The binder covers a patch of helices and loops, together with the N-terminus, on a putative pterin-4-alpha-carbinolamine dehydratase from Microlunatus.

Target sequence: MPRLLTSEDVAVQLRDLPGWAYADDRLVREVQLATFAAALDLVVAVGGEAEEMNHHPDVDLRYDRVRFALWTHVAGGVTQYDVELAHRISALLP

Starting antibody Fv: VH: QITLKESGPTLVKPTQTLTLTCTFSGFSKKYPNIFASWIRQPPGKALEWLASIDMFDDKDNNPSLKSRLTVTKDTSKNQVVLTMTNMDPVDTATYYCARMQLTPDDWMLIDIWGQGTLVTVSS VL: DIQMTQSPSSLSTSVGDRVTITCRASQDISNQLAWYQQKPGKAPKLLIYAASTLQSGVASRFSGSGSGTDFTFTISSLQPEDVATYFCQQYEYFPWTFGQGTKLEIK

Predicted complex (target, then binder):
């Protein structure tokens, strides 16, 4: 059901998602924050958005850096669900 | 917690168009995601999936009814509307709206149902 | 279209008994199978999805198993409040299709 986006579709969507990249069939964003506490707070806030969508990112938290990787498992790549989650994550960034 | 309520006519004459509205409530956000299906159950028969609309207005209709069905949504009112043309007595059923969400593997799944509304089609 | 065949159509048994209901798909649906409970006059309620995953807030006496075409739903110890119709649904392929239901009663 979730429709897989083509590489061309993703390129169009990335125009409105500064700081995000398309790699390995995923939308990827890395963010560095001022402190570990700020990074942890961001992960919690992103978790709230993910729970509301019931669509969740891969999250890698390393001290003051967080990497998000978004994809839709059943589609094997990026869908509009990933694009929407990327927008919600972007809205939470400092 | 999210609840769903179907509304619309309970009696429809053959050939008329049925319009049912599903109203979502209980959201914690002002602009919630609306992700819905319509299902019906004729008396004494199995449930039949009719149509779905996702949060991005992507739609799927049961192919056996595709030309008769239209699903739309009005996010400002938290509503999803089913329109079904050319009603016939065999379309008498309880009509349900339902919420979908993604499973952990991102399959679409019905997880919350409305109470249903009986629609009778007769002269 | 994928036909879902449920067995039995009805079942009458005693409080404390183990209840087993089966659902067979006409084609392989992997594990994309849900079980619902519908009490008289009430909305259906999701109990199990992905064949065996218990929905949040559902009692542990309910369980499911299977993959491919053959699926089983079990109530380990029947309680009085479990009187309902139970039905399966495949969500692997559109159109989504449902079993005809099993009416469960207590003797």
């Amino acid at each position: 059901m979730p429709r897989l986006l083509t590489s061309e579709d993703v390129a169009v969507q990335l125009r409105d998602l500064p700081g995000w990249a398309y790699a390995d069939d995923r939308l990827v964003r890395e963010v560095q924050l001022a402190t570990f506490a700020a990074a942890l707070d961001l992960v919690v806030a992103v978790g709230g958005e993910a729970e509301e969508m019931n669509h969740h990112p891969d999250v890698d938290l390393r001290y003051d850096r967080v990497r998000f990787a978004l994809w839709t498992h059943v589609a094997g790549g990026v869908t509009q669900y990933d694009v929407e989650l990327a927008h919600r994550i972007s809205a939470l960034l400092p | 917690q999210i609840t769903l309520k179907e509304s619309g006519p309970t009696l429809v004459k053959p050939t008329q168009t049925l319009t049912l509205t599903c109203t979502f409530s209980g959201f914690s956000k002002k602009y919630p995601n609306i992700f819905a299906s319509w299902i019906r159950q004729p008396p004494g028969k199995a449930l039949e999936w009719l149509a779905s609309i996702d949060m991005f207005d992507d739609k799927d209709n049961n192919p056996s009814l595709k030309s008769r069905l239209t699903v739309t949504k009005d996010t400002s009112k938290n509503q999803v509307v089913l329109t079904m043309t050319n009603m016939d007595p065999v379309d008498t059923a309880t009509y349900y709206c339902a919420r979908m969400q993604l499973t952990p593997d991102d399959w679409m799944l019905i997880d919350i149902w409305g109470q249903g509304t009986l629609v009778t089609v007769s002269s | 279209d994928i036909q879902m065949t449920q067995s039995p159509s009805s079942l009458s048994t005693s409080v404390g008994d183990r209840v087993t209901i089966t659902c067979r798909a006409s084609q392989d649906i992997s594990n994309q199978l849900a079980w619902y409970q519908q009490k008289p006059g009430k909305a259906p309620k999701l109990l199990i999805y992905a064949a065996s995953t218990l929905q949040s807030g559902v009692a542990s006496r309910f369980s499911g198993s299977g993959s491919g075409t053959d699926f089983t739903f079990t109530i380990s110890s029947l309680q009085p409040e479990d009187v309902a119709t139970y039905f399966c649904q495949q969500y692997e392929y559109f159109p989504w299709t449902f079993g005809q239901g099993t009416k469960l009663e207590i003797k």

Numbering is sequential along each chain, and binder residues are marked heavy or light. All structures and outcomes here come from computation, not experiment. Each mutant is made from and compared with the baseline, the best design so far.

## Mutant 1

Problem: What follows from changing heavy phenylalanine 56 to isoleucine, heavy leucine 102 and proline 104 to tyrosine, and light phenylalanine 94 to leucine?

Solution: The mutant is expected to be a weaker binder. Heavy Phe56 and Leu102 both rest against target Tyr81 in the baseline, so reshaping them may spoil that fit. No reliable pose emerges to check this.

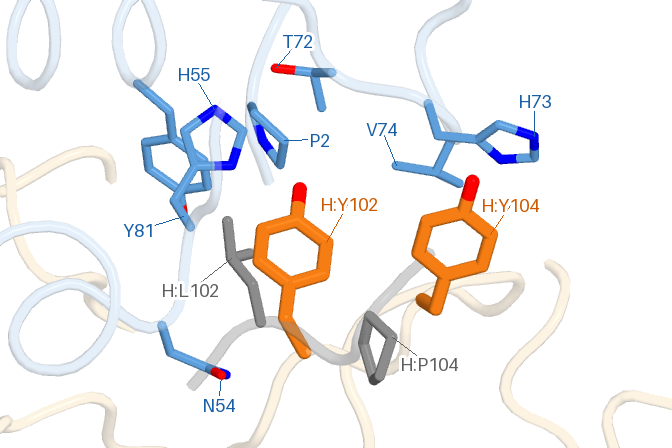
Heavy leucine 102 and proline 104 to tyrosine near target His55, His73 and Tyr81, with old side chains gray, new ones orange and target residues blue. Here and below, any dashes link polar atoms that lie close in one sampled model; the text follows the consensus of the predictions, so the two can differ.

## Mutant 2

Problem: How do heavy aspartate 105 to phenylalanine and heavy tryptophan 107 to leucine fare?

Solution: They are predicted to impair binding. Both original residues hold target Val74, heavy Asp105 by a hydrogen bond between backbones and heavy Trp107 by packing. The new contacts are uncertain.

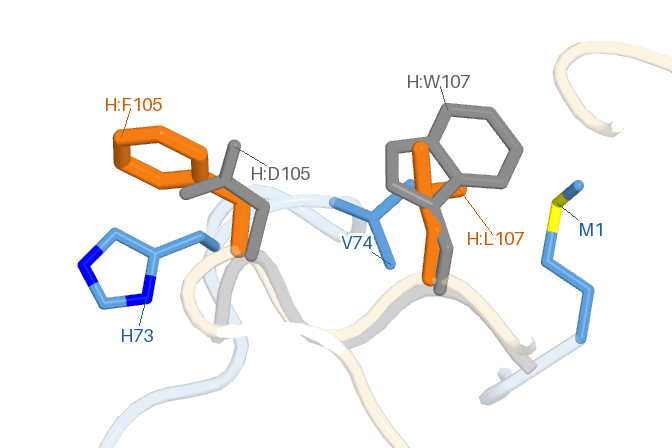
Heavy aspartate 105 to phenylalanine and tryptophan 107 to leucine, near target Val74.

## Mutant 3

Problem: What about heavy asparagine 33 to aspartate with heavy phenylalanine 35 to glutamine?

Solution: This is expected to be a much stronger binder, and it becomes the baseline. In the first heavy loop, Asp33 turns a hydrogen bond with target Arg88 into a salt bridge. Heavy Gln35 still lies against target Tyr81 and adds a hydrogen bond to it, while heavy Asp54 loses its own. Either new polar pairing could explain the gain.

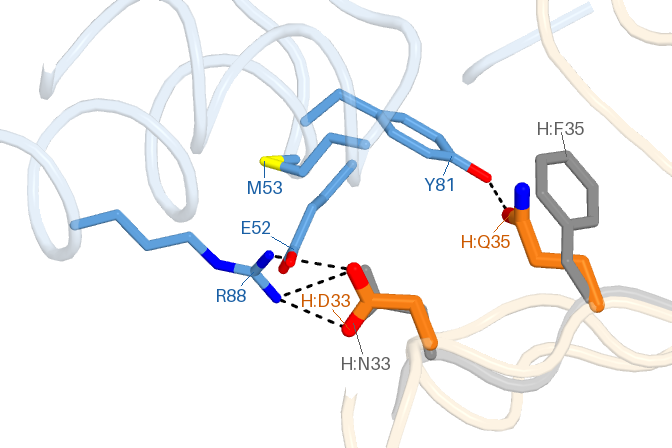
Heavy asparagine 33 to aspartate and phenylalanine 35 to glutamine, near target Tyr81 and Arg88.

## Mutant 4

Problem: What happens with heavy aspartate 33 to asparagine and heavy glutamine 101 to isoleucine?

Solution: Predicted binding is about the same, so the baseline stays. Heavy Asn33 hydrogen-bonds to target Arg88 and the target Glu52 backbone, perhaps offsetting the lost salt bridge. Heavy Ile101 only grazes target Asn54, where glutamine packs.

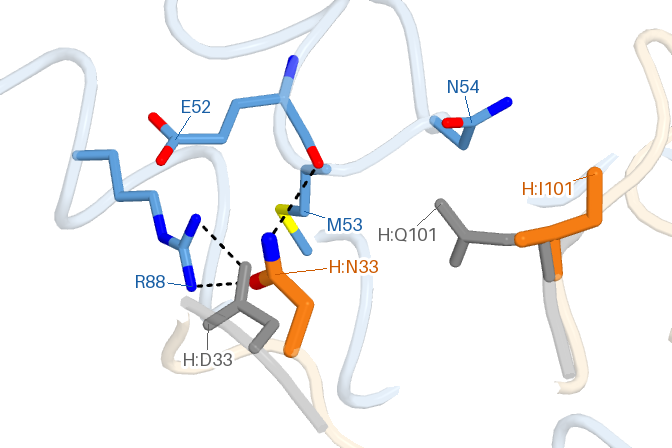
Heavy aspartate 33 to asparagine and glutamine 101 to isoleucine, near target Asn54 and Arg88.

## Mutant 5

Problem: What if heavy aspartate 33 to asparagine accompanies light tyrosine 93 to glycine?

Solution: Binding is predicted to be essentially unchanged, and neither mutation is kept. Heavy Asn33 again bonds to target Glu52 and Arg88, while light position 93 makes no lasting contact either way. The salt bridge appears dispensable.

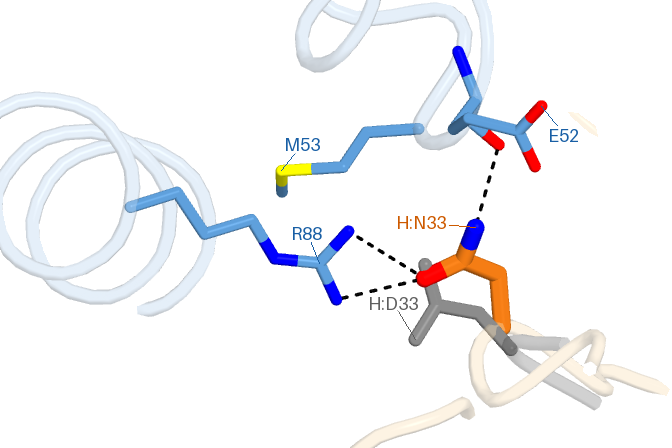
Heavy aspartate 33 to asparagine, near target Glu52, Met53 and Arg88.

## Mutant 6

Problem: How do heavy glutamine 35 to lysine and heavy aspartate 105 to asparagine compare with the baseline?

Solution: A weaker binder is expected. Heavy Lys35 loses the hydrogen bond and most of the packing with target Tyr81, whereas heavy Asn105 keeps the backbone bond to target Val74. The contacts suggest the lysine is costly, though losing aspartate's charge may also matter.

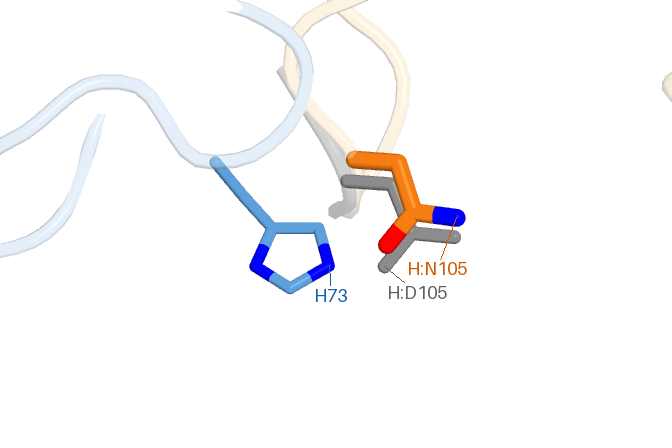
Heavy aspartate 105 to asparagine, near target His73.

## Mutant 7

Problem: What comes of combining heavy aspartate 33 to asparagine, heavy glutamine 101 to isoleucine, light tyrosine 93 to glycine and light tryptophan 96 to phenylalanine?

Solution: The combination is predicted to improve binding, and all four mutations enter the baseline. Light Phe96 packs against target Met1, a nonpolar contact the tryptophan lacks. Heavy Ile101 rests on target Asn54, and heavy Asp58 gains a salt bridge to target Arg3. Only light Phe96 is absent from mutants 4 and 5, but the mutations may act together.

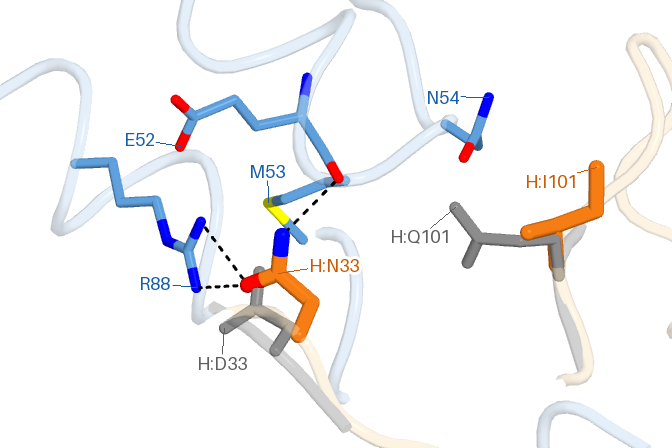
Heavy aspartate 33 to asparagine and glutamine 101 to isoleucine, near target Glu52, Asn54 and Arg88.

## Mutant 8

Problem: What is the effect of heavy phenylalanine 56 to isoleucine with heavy aspartate 105 to serine?

Solution: The pair is predicted to impair binding severely. Heavy Phe56, in the second loop, lies across target Gln80, Tyr81 and Glu84. A branched side chain may cover this helical surface less well than a flat ring, although the mutant cannot be placed reliably.

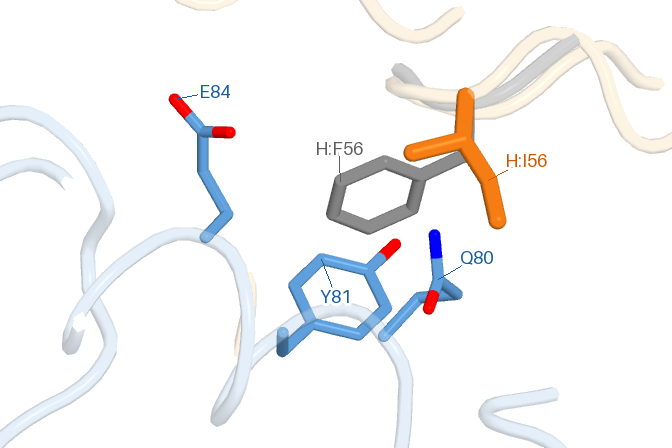
Heavy phenylalanine 56 to isoleucine, laid onto the baseline pose near target Gln80, Tyr81 and Glu84.

## Mutant 9

Problem: In the heavy chain, what do methionine 55 to asparagine, isoleucine 101 to threonine, tryptophan 107 to lysine and methionine 108 to alanine do?

Solution: They are expected to give a far weaker binder. The original side chains pack against target Met1, Met53, Asn54, Val74 and Tyr81. Smaller or more polar replacements probably give up much of this packing, but the pose is unresolved.

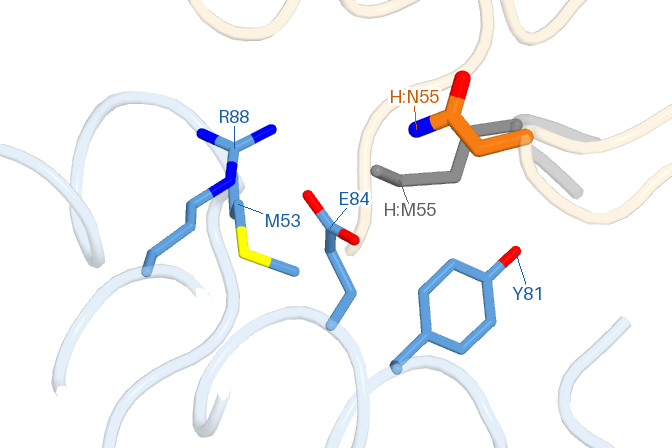
Heavy methionine 55 to asparagine, near target Met53 and Tyr81.

## Mutant 10

Problem: How does heavy phenylalanine 56 to asparagine fare alongside heavy proline 104 to serine?

Solution: A much weaker binder is predicted, with no dependable pose. Heavy Pro104 only brushes target His73, so losing the ring against target Tyr81 is a plausible cause. Serine could also loosen the third heavy loop.

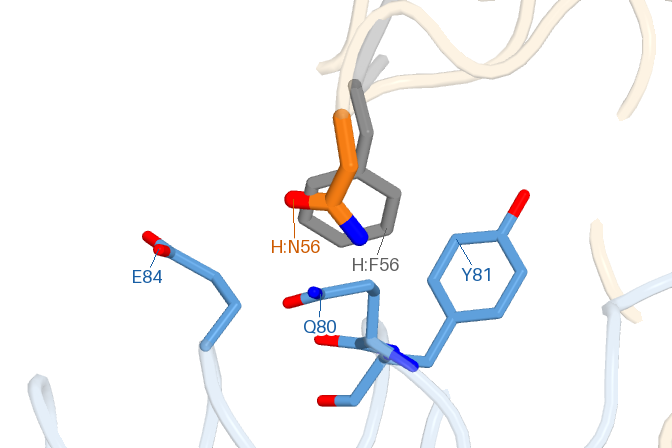
Heavy phenylalanine 56 to asparagine, near target Gln80, Tyr81 and Glu84.

## Mutant 11

Problem: What about heavy phenylalanine 56 to tyrosine with heavy aspartate 105 to asparagine?

Solution: These are predicted to impair binding greatly. The added hydroxyl may fit poorly against the target helix, but the new contacts are unknown, and heavy Asn105 also appears in mutant 6.

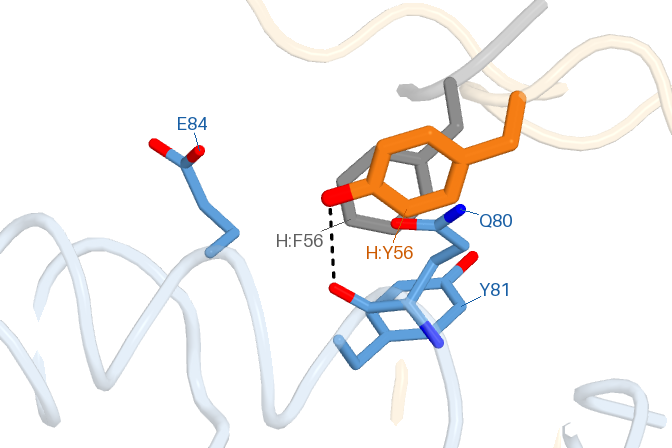
Heavy phenylalanine 56 to tyrosine, near target Gln80, Tyr81 and Glu84.

## Mutant 12

Problem: What results from changing heavy asparagine 33 and heavy phenylalanine 56 to histidine?

Solution: The mutant is expected to be a much weaker binder. Heavy His33 hydrogen-bonds to target Glu84 and Arg88 but loses target Glu52. Heavy His56 bonds to the target Gln80 backbone but stops packing against target Glu84. The new hydrogen bonds apparently do not repay these losses.

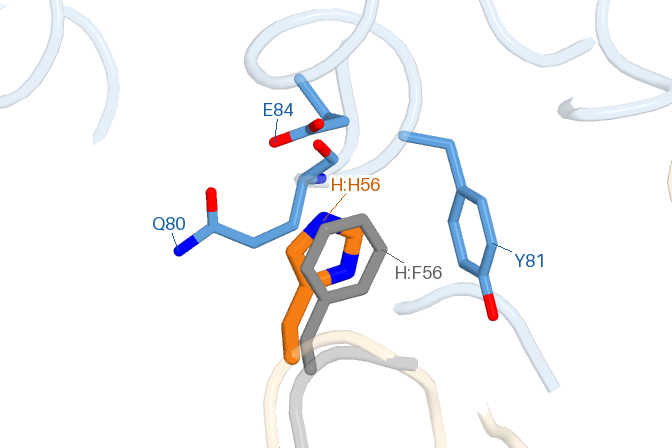
Heavy phenylalanine 56 to histidine, near target Gln80, Tyr81 and Glu84.

## Mutant 13

Problem: What do heavy tryptophan 107 to tyrosine and heavy methionine 108 to phenylalanine do?

Solution: They are predicted to impair binding. Heavy Tyr107 keeps target Val74 but loses target Met1, and heavy Met55 leaves target Met53. Yet heavy Phe108 adds packing with target Pro2 and Tyr81, so the contacts offer no clear explanation.

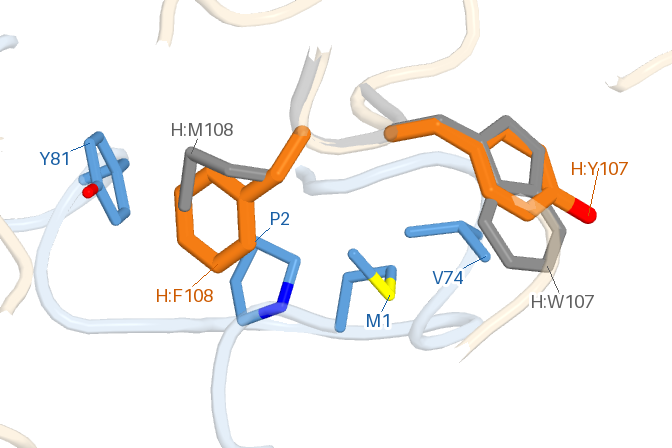
Heavy tryptophan 107 to tyrosine and methionine 108 to phenylalanine, near target Met1, Val74 and Tyr81.

## Mutant 14

Problem: What if heavy tryptophan 107 to tyrosine comes with heavy proline 32 to aspartate?

Solution: A stronger binder is expected, and both mutations join the baseline. Unlike the proline, heavy Asp32 hydrogen-bonds through its backbone to target Arg88, and heavy Tyr31 now leans on that arginine. Heavy Tyr107 again keeps target Val74. Removing proline may let the first loop settle closer, though neither mutation is tested alone.

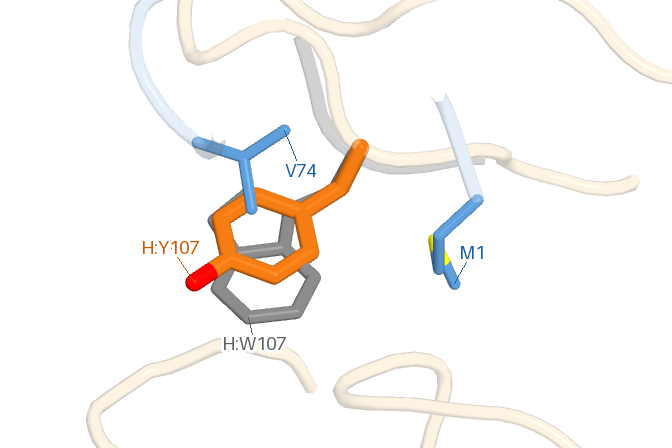
Heavy tryptophan 107 to tyrosine, near target Met1 and Val74.

## Mutant 15

Problem: How do heavy tyrosine 31 to phenylalanine and heavy leucine 102 to proline fare?

Solution: They are predicted to impair binding sharply. Heavy Pro102 meets target Asn54 instead of target His55 and Tyr81, while heavy positions 31 and 32 lose their hold on target Arg88. Disruption in either loop could be responsible.

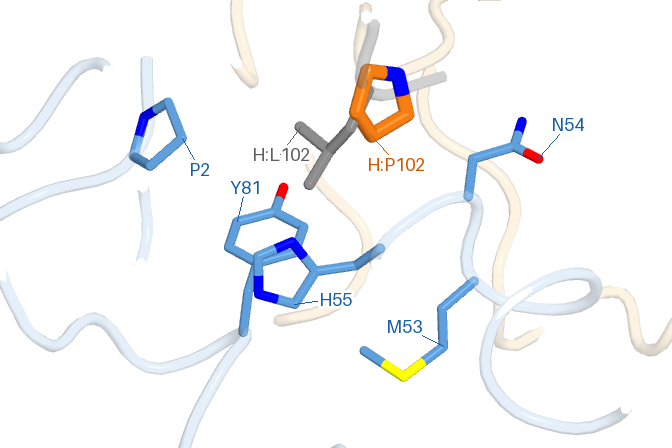
Heavy leucine 102 to proline, near target Asn54, His55 and Tyr81.

## Mutant 16

Problem: In the heavy chain, what follows from tyrosine 31 to aspartate, phenylalanine 56 to histidine, aspartate 106 to threonine and tyrosine 107 to histidine?

Solution: This is expected to be a far weaker binder, and its pose is uncertain. Heavy Asp106 hydrogen-bonds to target His55 and His73 in the baseline, which threonine may be unable to match. Three packing rings change too, so no single cause stands out.

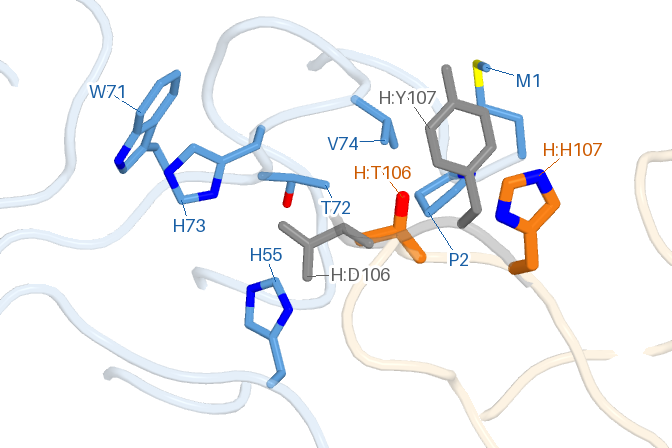
Heavy aspartate 106 to threonine and tyrosine 107 to histidine, near target His55, His73 and Val74.

## Mutant 17

Problem: What is the effect of heavy tyrosine 31 to phenylalanine with heavy asparagine 33 to proline?

Solution: The pair is predicted to impair binding greatly. Heavy Phe31 still rests on target Arg88, but the hydrogen bonds from heavy positions 32 and 33 disappear. Proline lacks asparagine's polar side chain and may also distort the loop.

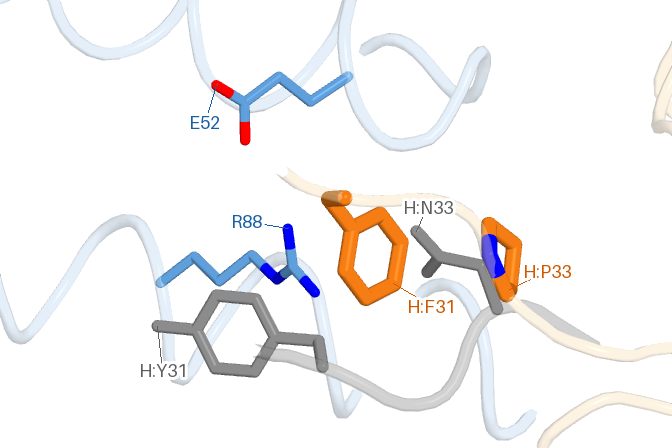
Heavy tyrosine 31 to phenylalanine and asparagine 33 to proline near target Glu52 and Arg88, with the baseline laid onto the new pose.

## What the predictions favor

Mutant 14 ranks best overall and is expected to be a much stronger binder than the starting design.

Its sequence: VH: QITLKESGPTLVKPTQTLTLTCTFSGFSKKYDNIQASWIRQPPGKALEWLASIDMFDDKDNNPSLKSRLTVTKDTSKNQVVLTMTNMDPVDTATYYCARMILTPDDYMLIDIWGQGTLVTVSS VL: DIQMTQSPSSLSTSVGDRVTITCRASQDISNQLAWYQQKPGKAPKLLIYAASTLQSGVASRFSGSGSGTDFTFTISSLQPEDVATYFCQQYEGFPFTFGQGTKLEIK

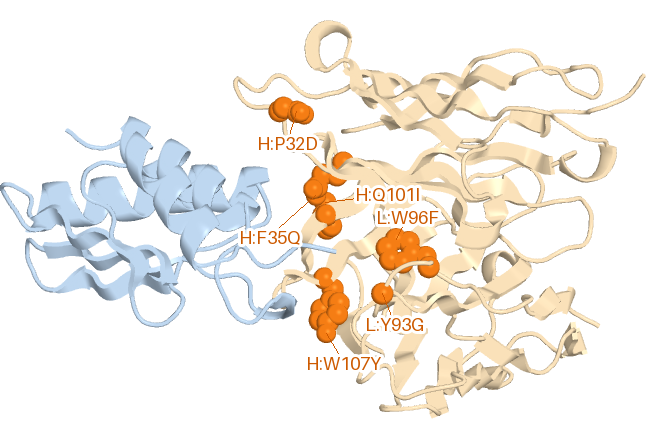
The final complex, with the target pale blue, the binder pale orange and side chains that differ from the start as orange spheres.

Around target Tyr81, the predictions favor nonpolar packing from heavy Met55, Phe56, Leu102 and Met108, plus a hydrogen-bonding glutamine at heavy 35. At target Arg88 they favor a ring at heavy 31, a backbone bond from heavy Asp32, and asparagine or aspartate at heavy 33.

Along the target's loops, heavy Asp106 supplies a carboxylate for the histidines, while heavy Asp105 and Tyr107 hold target Val74. Near the N-terminus, light Phe96 covers target Met1, and acidic heavy Asp58 and Asp60 pair with target Arg3.

The predictions disfavor replacing heavy Phe56 or Asp105, stripping away nonpolar bulk, and placing lysine at heavy 35 or proline at heavy 33 or 102. Each of these cautions is inferred from mutations made in combination.